Interviewer: The target is a DUF192 domain-containing protein from Pseudomonadota.

Target sequence: MKRGALYRAGSDQCLVPEASLTATAWERMRGLLGKPALRAGQGLIIDPCPSVHTFGMGYPLDLAFLDSRWRVLKLVRELPPLRWAGCAAARATLELPPGMLDAAGIATGDVLEWRET

Starting binder: LKKLLKKLKKIFKKIKKILKKIEKKFVAYYDKKIAKATSKKKKKKLEEDKENVIDFFMFMIFQAQNIIEILQELIN

All structures and effects on binding discussed here are computed predictions, not laboratory measurements.

The first design is M58W/E69R. The binder's M58 rests on the target's G86, C87 and A88, and its E69 forms a salt bridge with the target's R28. What happens?

Designer: It underperforms the start in silico by a wide margin, with no reliable placement on the target. Arginine puts a positive charge opposite R28, probably turning attraction into repulsion, and tryptophan may be too bulky at 58. Either could be responsible.

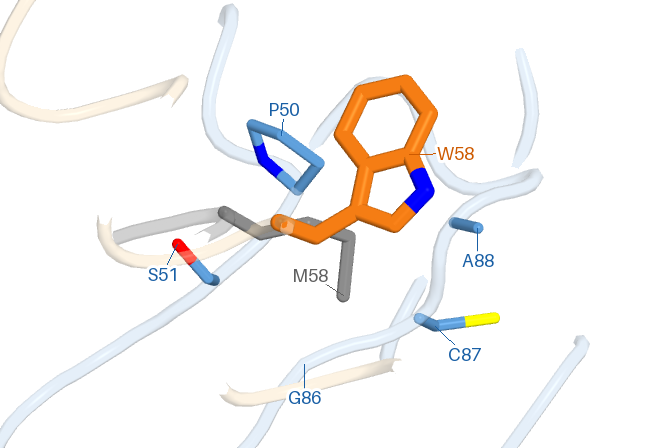
M58W near target G86, C87 and A88, with the old side chain gray, the new one orange and target residues blue. Only one of the repeated predictions is pictured each time, with dashes for its possible hydrogen bonds; the text goes by what most predictions agree on, which may be fewer bonds.

Interviewer: What about N66F/E69Q? The binder's N66 hydrogen-bonds to target R28 and touches M29, while E69 pairs with that same arginine.

Designer: This heavily underperforms the start in silico, and its position on the target is uncertain. Phenylalanine cannot make the side-chain hydrogen bond and glutamine lacks the charge, so R28 plausibly loses support from both partners.

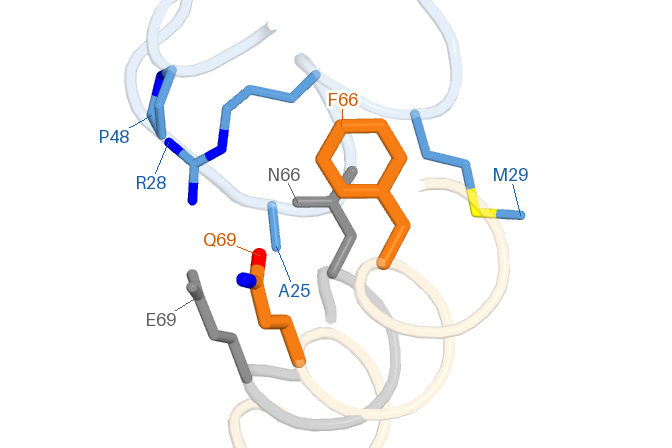
N66F/E69Q beside target A25, R28 and M29.

Interviewer: In F56S/Q63L, the original phenylalanine lies against target W84 and the glutamine against target M29. How does it compare?

Designer: It roughly matches the start in silico and is not kept. S56 and L63 touch the same partners. Binder N66 gains contact with target A25, and I70 with M29, but F59 loses a backbone hydrogen bond to target S51. These changes may offset each other.

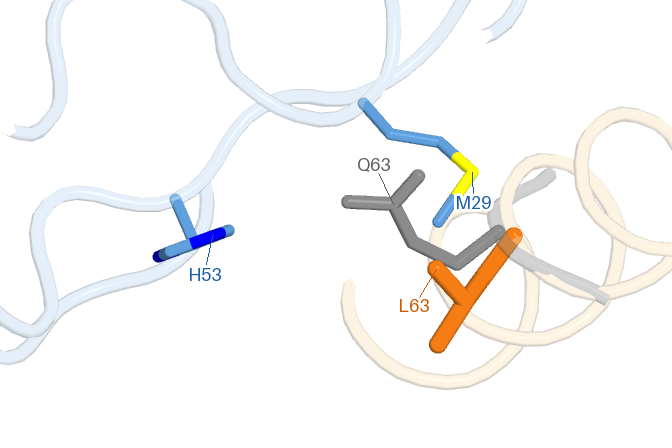
Q63L with target M29 and H53.

Interviewer: And D55L/Q63W? Binder D55 sits on target A85 and G86, with hydrogen bonds involving backbone to S51 and G86. Q63 meets target M29.

Designer: It underperforms the start in silico, without a dependable arrangement of the two chains. Tryptophan may crowd M29, or the aspartate's polar contact may be missed, but I cannot separate those possibilities.

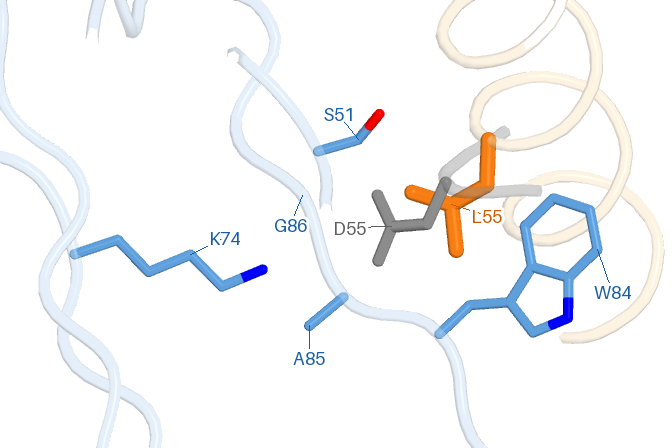
D55L among target S51, K74, W84, A85 and G86.

Interviewer: M58Y/I70W replaces the methionine lying along target G86 to A88 and the isoleucine touching target A25 and W26. What is the result?

Designer: In silico it underperforms the start badly, and no convincing complex emerges. Both substitutions put large, rigid rings in place of aliphatic side chains, which might keep the binder's helix from settling against the surface.

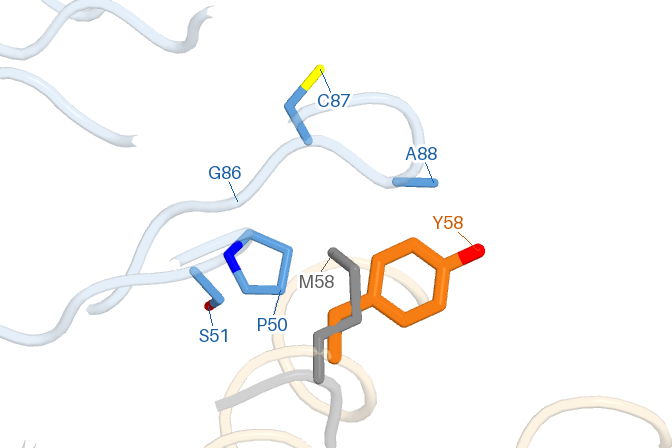
M58Y near target P50, S51 and G86 to A88.

Interviewer: M58T/F62I changes that methionine along with binder F62, which contacts target R28, C49 and P50. How does that fare?

Designer: It is about level with the start in silico, so the start remains the running best. T58 touches target P50 and S51, and I62 keeps only P50. The binder also loses the F59 backbone bond to S51 and the Q63 contact with M29. This smaller, branched pair seems tolerated, though the contacts don't explain why the losses cost so little.

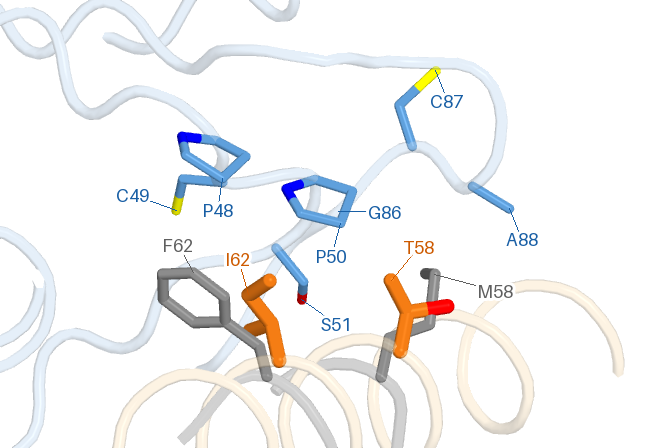
M58T/F62I with target P48 to S51 and G86 to A88.

Interviewer: What of M58F/F59H? Binder M58 covers the target's G86 to A88 stretch, and F59 lies on S51, V52 and H53, with that backbone bond to S51.

Designer: The design greatly underperforms the start in silico and cannot be placed reliably. Every aromatic at 58 so far accompanies a large drop, suggesting a poor fit, although each comes with another substitution. Here the more polar histidine may also pack less well at 59.

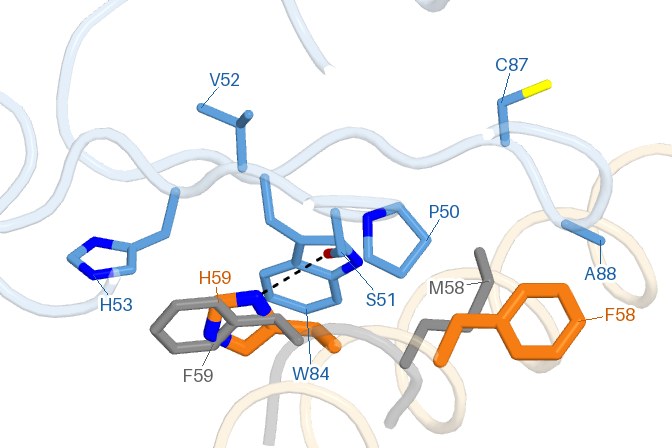
M58F/F59H near target S51, V52, H53, C87 and A88.

Interviewer: Next is F62L/I70V. The phenylalanine meets target R28, C49 and P50, and the isoleucine meets target A25 and W26.

Designer: That underperforms the start in silico, leaving no trustworthy contacts to inspect. Both side chains stay hydrophobic but shrink, so they may no longer reach far enough across their patches.

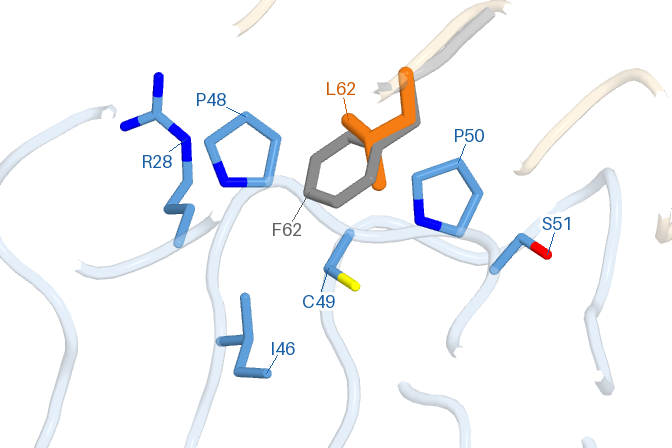
F62L beside target R28, P48, C49 and P50.

Interviewer: How about Q63R/E69N, at the binder's contact with target M29 and its salt bridge to R28?

Designer: It underperforms the start sharply in silico, with the binding geometry unresolved. Removing an acid and adding a base makes this lysine-rich binder more positive near a target arginine, which is probably unfavorable.

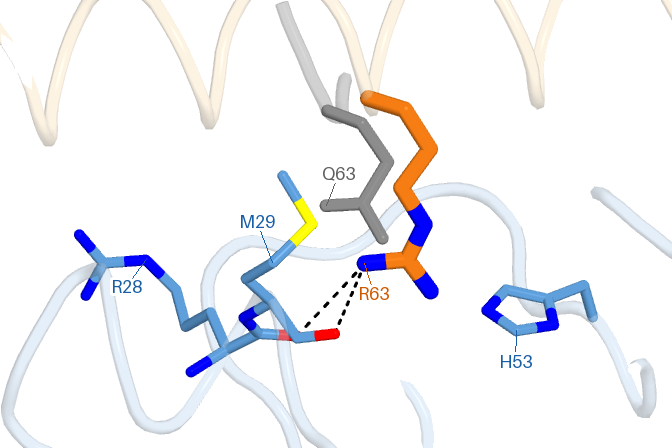
Q63R with target R28, M29 and H53.

Interviewer: D55Y/Q63M replaces the aspartate that contacts target S51, A85 and G86, and the glutamine on M29. What does that give?

Designer: It outperforms the start in silico by a wide margin and becomes the running best. Y55 keeps the backbone bond to S51 and the packing on A85 and G86, adding contact with target W84 and a hydrogen bond to target K74. M63 stays on M29. Binder M58 now reaches S51 and N66 reaches A25, while binder E51 loses its salt bridge to K74 and F59 its backbone bond to S51.

Tyrosine plausibly suits this spot by offering a ring to tryptophan and a hydroxyl to lysine, and methionine gives M29 a flexible, nonpolar partner. Either or both may drive the gain.

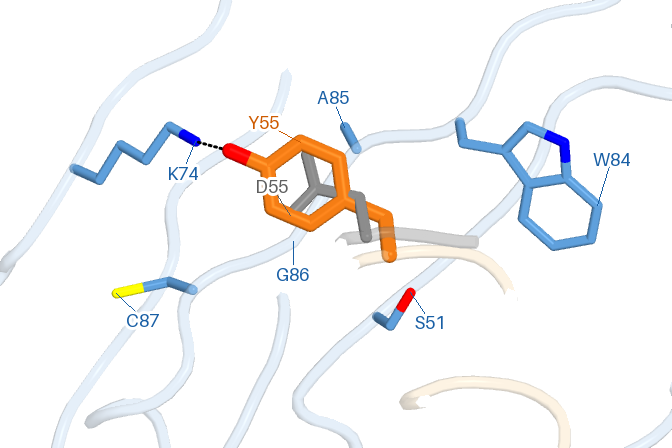
D55Y among target S51, K74, W84, A85 and G86.

Interviewer: From there comes Y55L/F56V. Both existing rings touch target W84, and Y55 also bonds to K74. What changes?

Designer: The design underperforms the running best in silico. Both replacements still touch W84, and L55 retains S51, A85 and G86, but the K74 bond disappears and binder M58 leaves G86. The missing hydroxyl and smaller packing surfaces are likely causes.

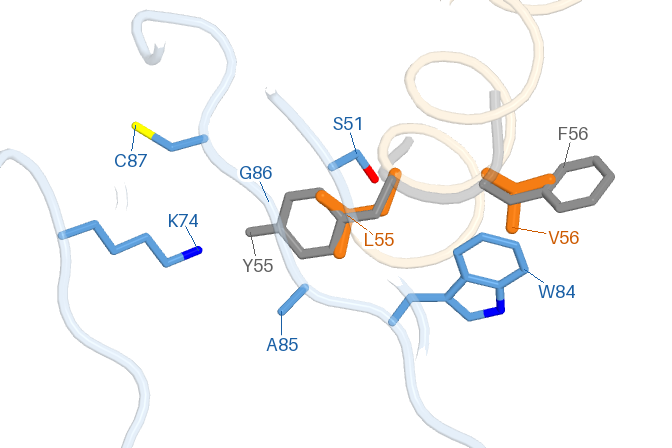
Y55L/F56V near target K74, W84, A85 and G86.

Interviewer: And M63Q/I67E, where both binder residues currently rest against target M29?

Designer: It severely underperforms the running best in silico, with no well-defined complex. The starting binder is placed on the target with Q63, so I suspect the charged glutamate beside nonpolar M29, although losing M63 may contribute.

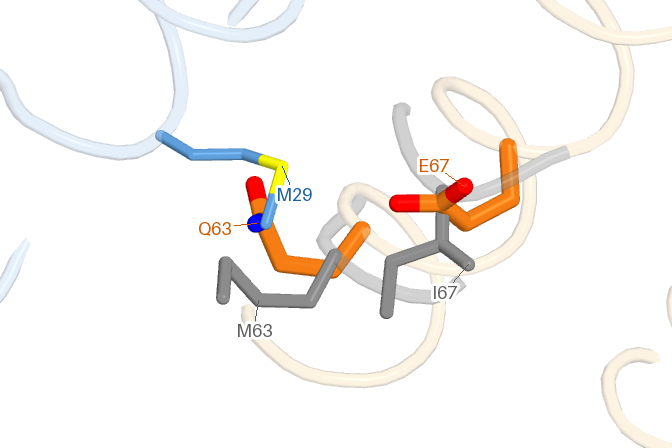
M63Q/I67E beside target M29, with the variant laid onto the earlier design's pose.

Interviewer: Consider N66V/E69Q. Binder N66 touches target A25 and M29 and hydrogen-bonds to R28, while E69 touches A25 and makes the salt bridge.

Designer: In silico this greatly underperforms the running best, and its placement is unreliable. As with N66F/E69Q, a hydrogen-bonding side chain and a negative charge vanish together. The repetition suggests that R28 needs this polar pairing, without showing which partner matters more.

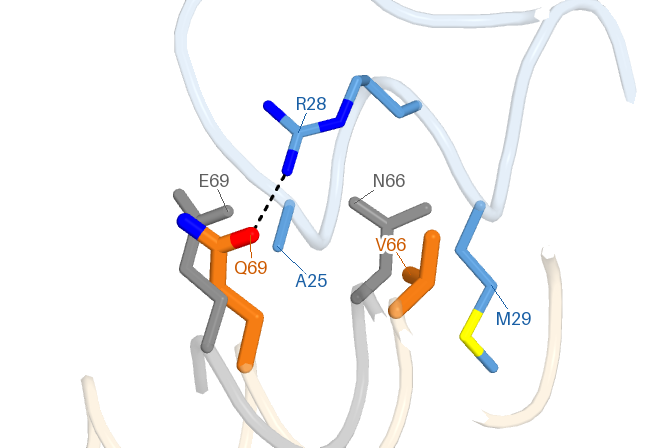
N66V/E69Q with target A25, R28 and M29.

Interviewer: What happens with F56Y/F62L? Binder F56 lies on target W84, and F62 on R28, C49 and P50.

Designer: It underperforms the running best in silico. Y56 keeps W84, but L62 touches target P48 and C49, giving up R28 and P50. Binder M58 loses G86 and C87, and F59 loses S51, though Y55 gains a hydrogen bond to the G86 backbone. Both designs containing L62 fall behind, so leucine may fit this target loop less well. Size alone is an incomplete explanation, since isoleucine is tolerated alongside T58.

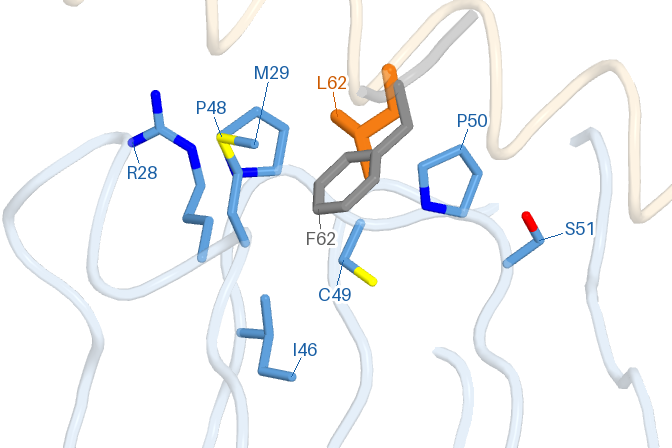
F62L near target R28, P48, C49 and P50.

Interviewer: F56M/F59S changes two rings that touch target W84, with F59 also contacting S51 and H53. How does it do?

Designer: Against the running best, it underperforms in silico. M56 still meets W84, but S59 only grazes its three target neighbors, and binder M58 loses G86. Serine is probably too short to fill the space the ring occupies.

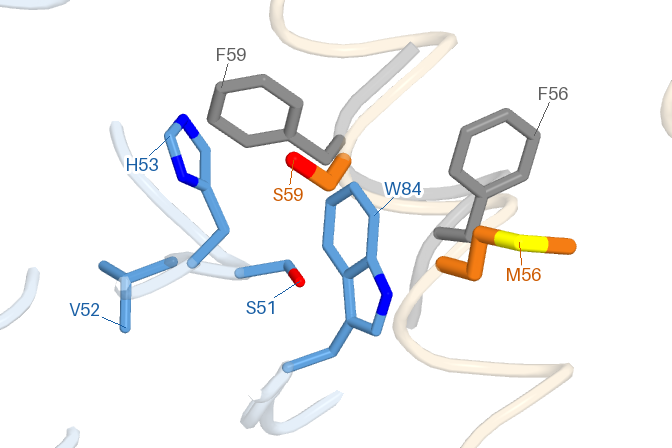
F56M/F59S beside target S51, V52, H53 and W84.

Interviewer: And F56I/F59Y, replacing the same phenylalanines on target W84, S51 and H53?

Designer: This outperforms the running best in silico, and both substitutions carry forward. I56 keeps W84, while Y59 preserves the ring's packing and adds a hydrogen bond to H53. That bond is an appealing explanation, although isoleucine's contribution is not isolated.

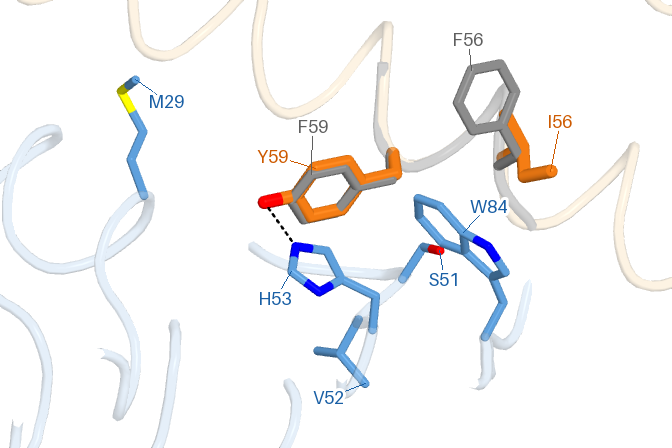
F56I/F59Y beside target S51, V52, H53 and W84.

Interviewer: Now I56Y/Y59Q. The isoleucine contacts target W84, and the tyrosine lies against S51, H53 and W84 while bonding to H53.

Designer: It underperforms the running best in silico by a large margin. Y56 touches W84. Q59 contacts V52, H53 and W84 and hydrogen-bonds to S51 and the V52 backbone, but the H53 bond is gone. Binder F62 also loses P50, and E69 loses A25. New hydrogen bonds apparently cannot replace the ring at 59, though Y56, present in another unfavorable design, may share the blame.

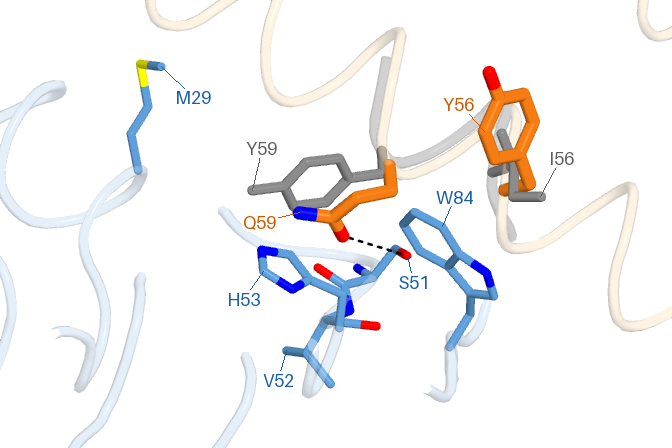
I56Y/Y59Q with target S51, V52, H53 and W84.

Interviewer: What about I61R/Q65N? Neither original binder residue makes sustained contact with the target.

Designer: It outperforms the running best in silico and takes its place. Neither new residue touches the target consistently, though binder Y59 gains contact with V52. The contacts don't really explain the gain. Arginine might simply suit an exposed helix position better than isoleucine.

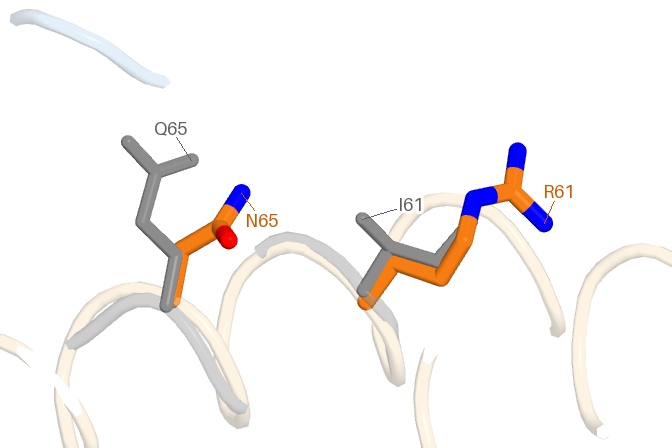
I61R/Q65N, with no target residue close enough to be drawn.

Interviewer: In N52M/M63R, the original asparagine just brushes target W84 and the methionine rests on target M29. What follows?

Designer: The design strongly underperforms the running best in silico, even though M52 packs against W84 and R63 touches M29 and hydrogen-bonds to its backbone. Those contacts don't account for the drop. Both designs with R63 fare poorly, so a positive charge near target M29 and R28 may be costly, but neither tests it alone.

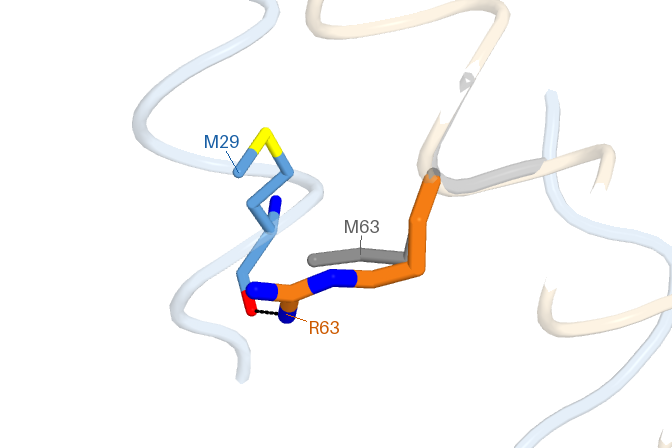
M63R beside target M29.

Interviewer: Which design is best overall?

Designer: The one carrying D55Y/F56I/F59Y/I61R/Q63M/Q65N. It far outperforms the start in silico and has a confidently predicted interface.

Its sequence: LKKLLKKLKKIFKKIKKILKKIEKKFVAYYDKKIAKATSKKKKKKLEEDKENVIYIFMYMRFMANNIIEILQELIN

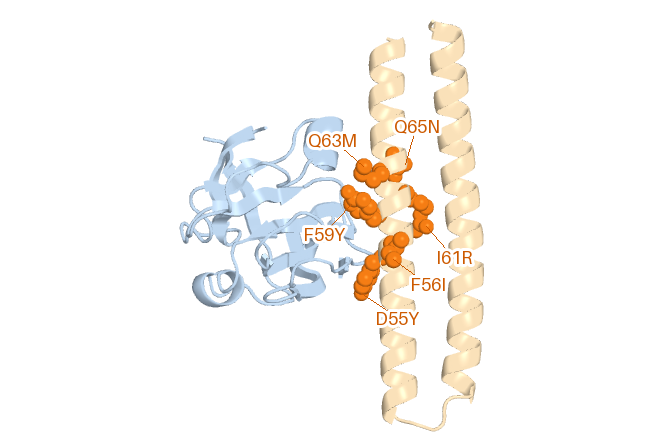
The whole final complex, with the target pale blue, the binder pale orange and side chains that differ from the start as orange spheres.

Interviewer: So what does this target want from a binder?

Designer: The predictions favor one face of the binder's second helix, combining nonpolar packing with well-placed polar groups. At one end, they favor tyrosines at 55 and 59, both touching target W84 and hydrogen-bonding to K74 and H53 respectively. Position 56 reaches W84 with varied side chains and is isoleucine in the best design. In the middle, flexible M58 spans target P50, S51 and G86 to A88, while F62 covers R28 and the P48 to P50 loop.

Farther along, they favor nonpolar M63 and I67 around target M29, I70 against A25 and W26, and N66 with acidic E69 engaging R28. Binder R61 and N65 are favored as a pair despite lying off the interface.

Because the substitutions come in pairs, individual warnings are inferences. Still, the predictions argue against aromatics at 58, small or polar replacements for the large ring at 59, leucine at 55 or 62, arginine at 63, glutamate at 67, and giving up the negative charge at 69 that faces the target's R28.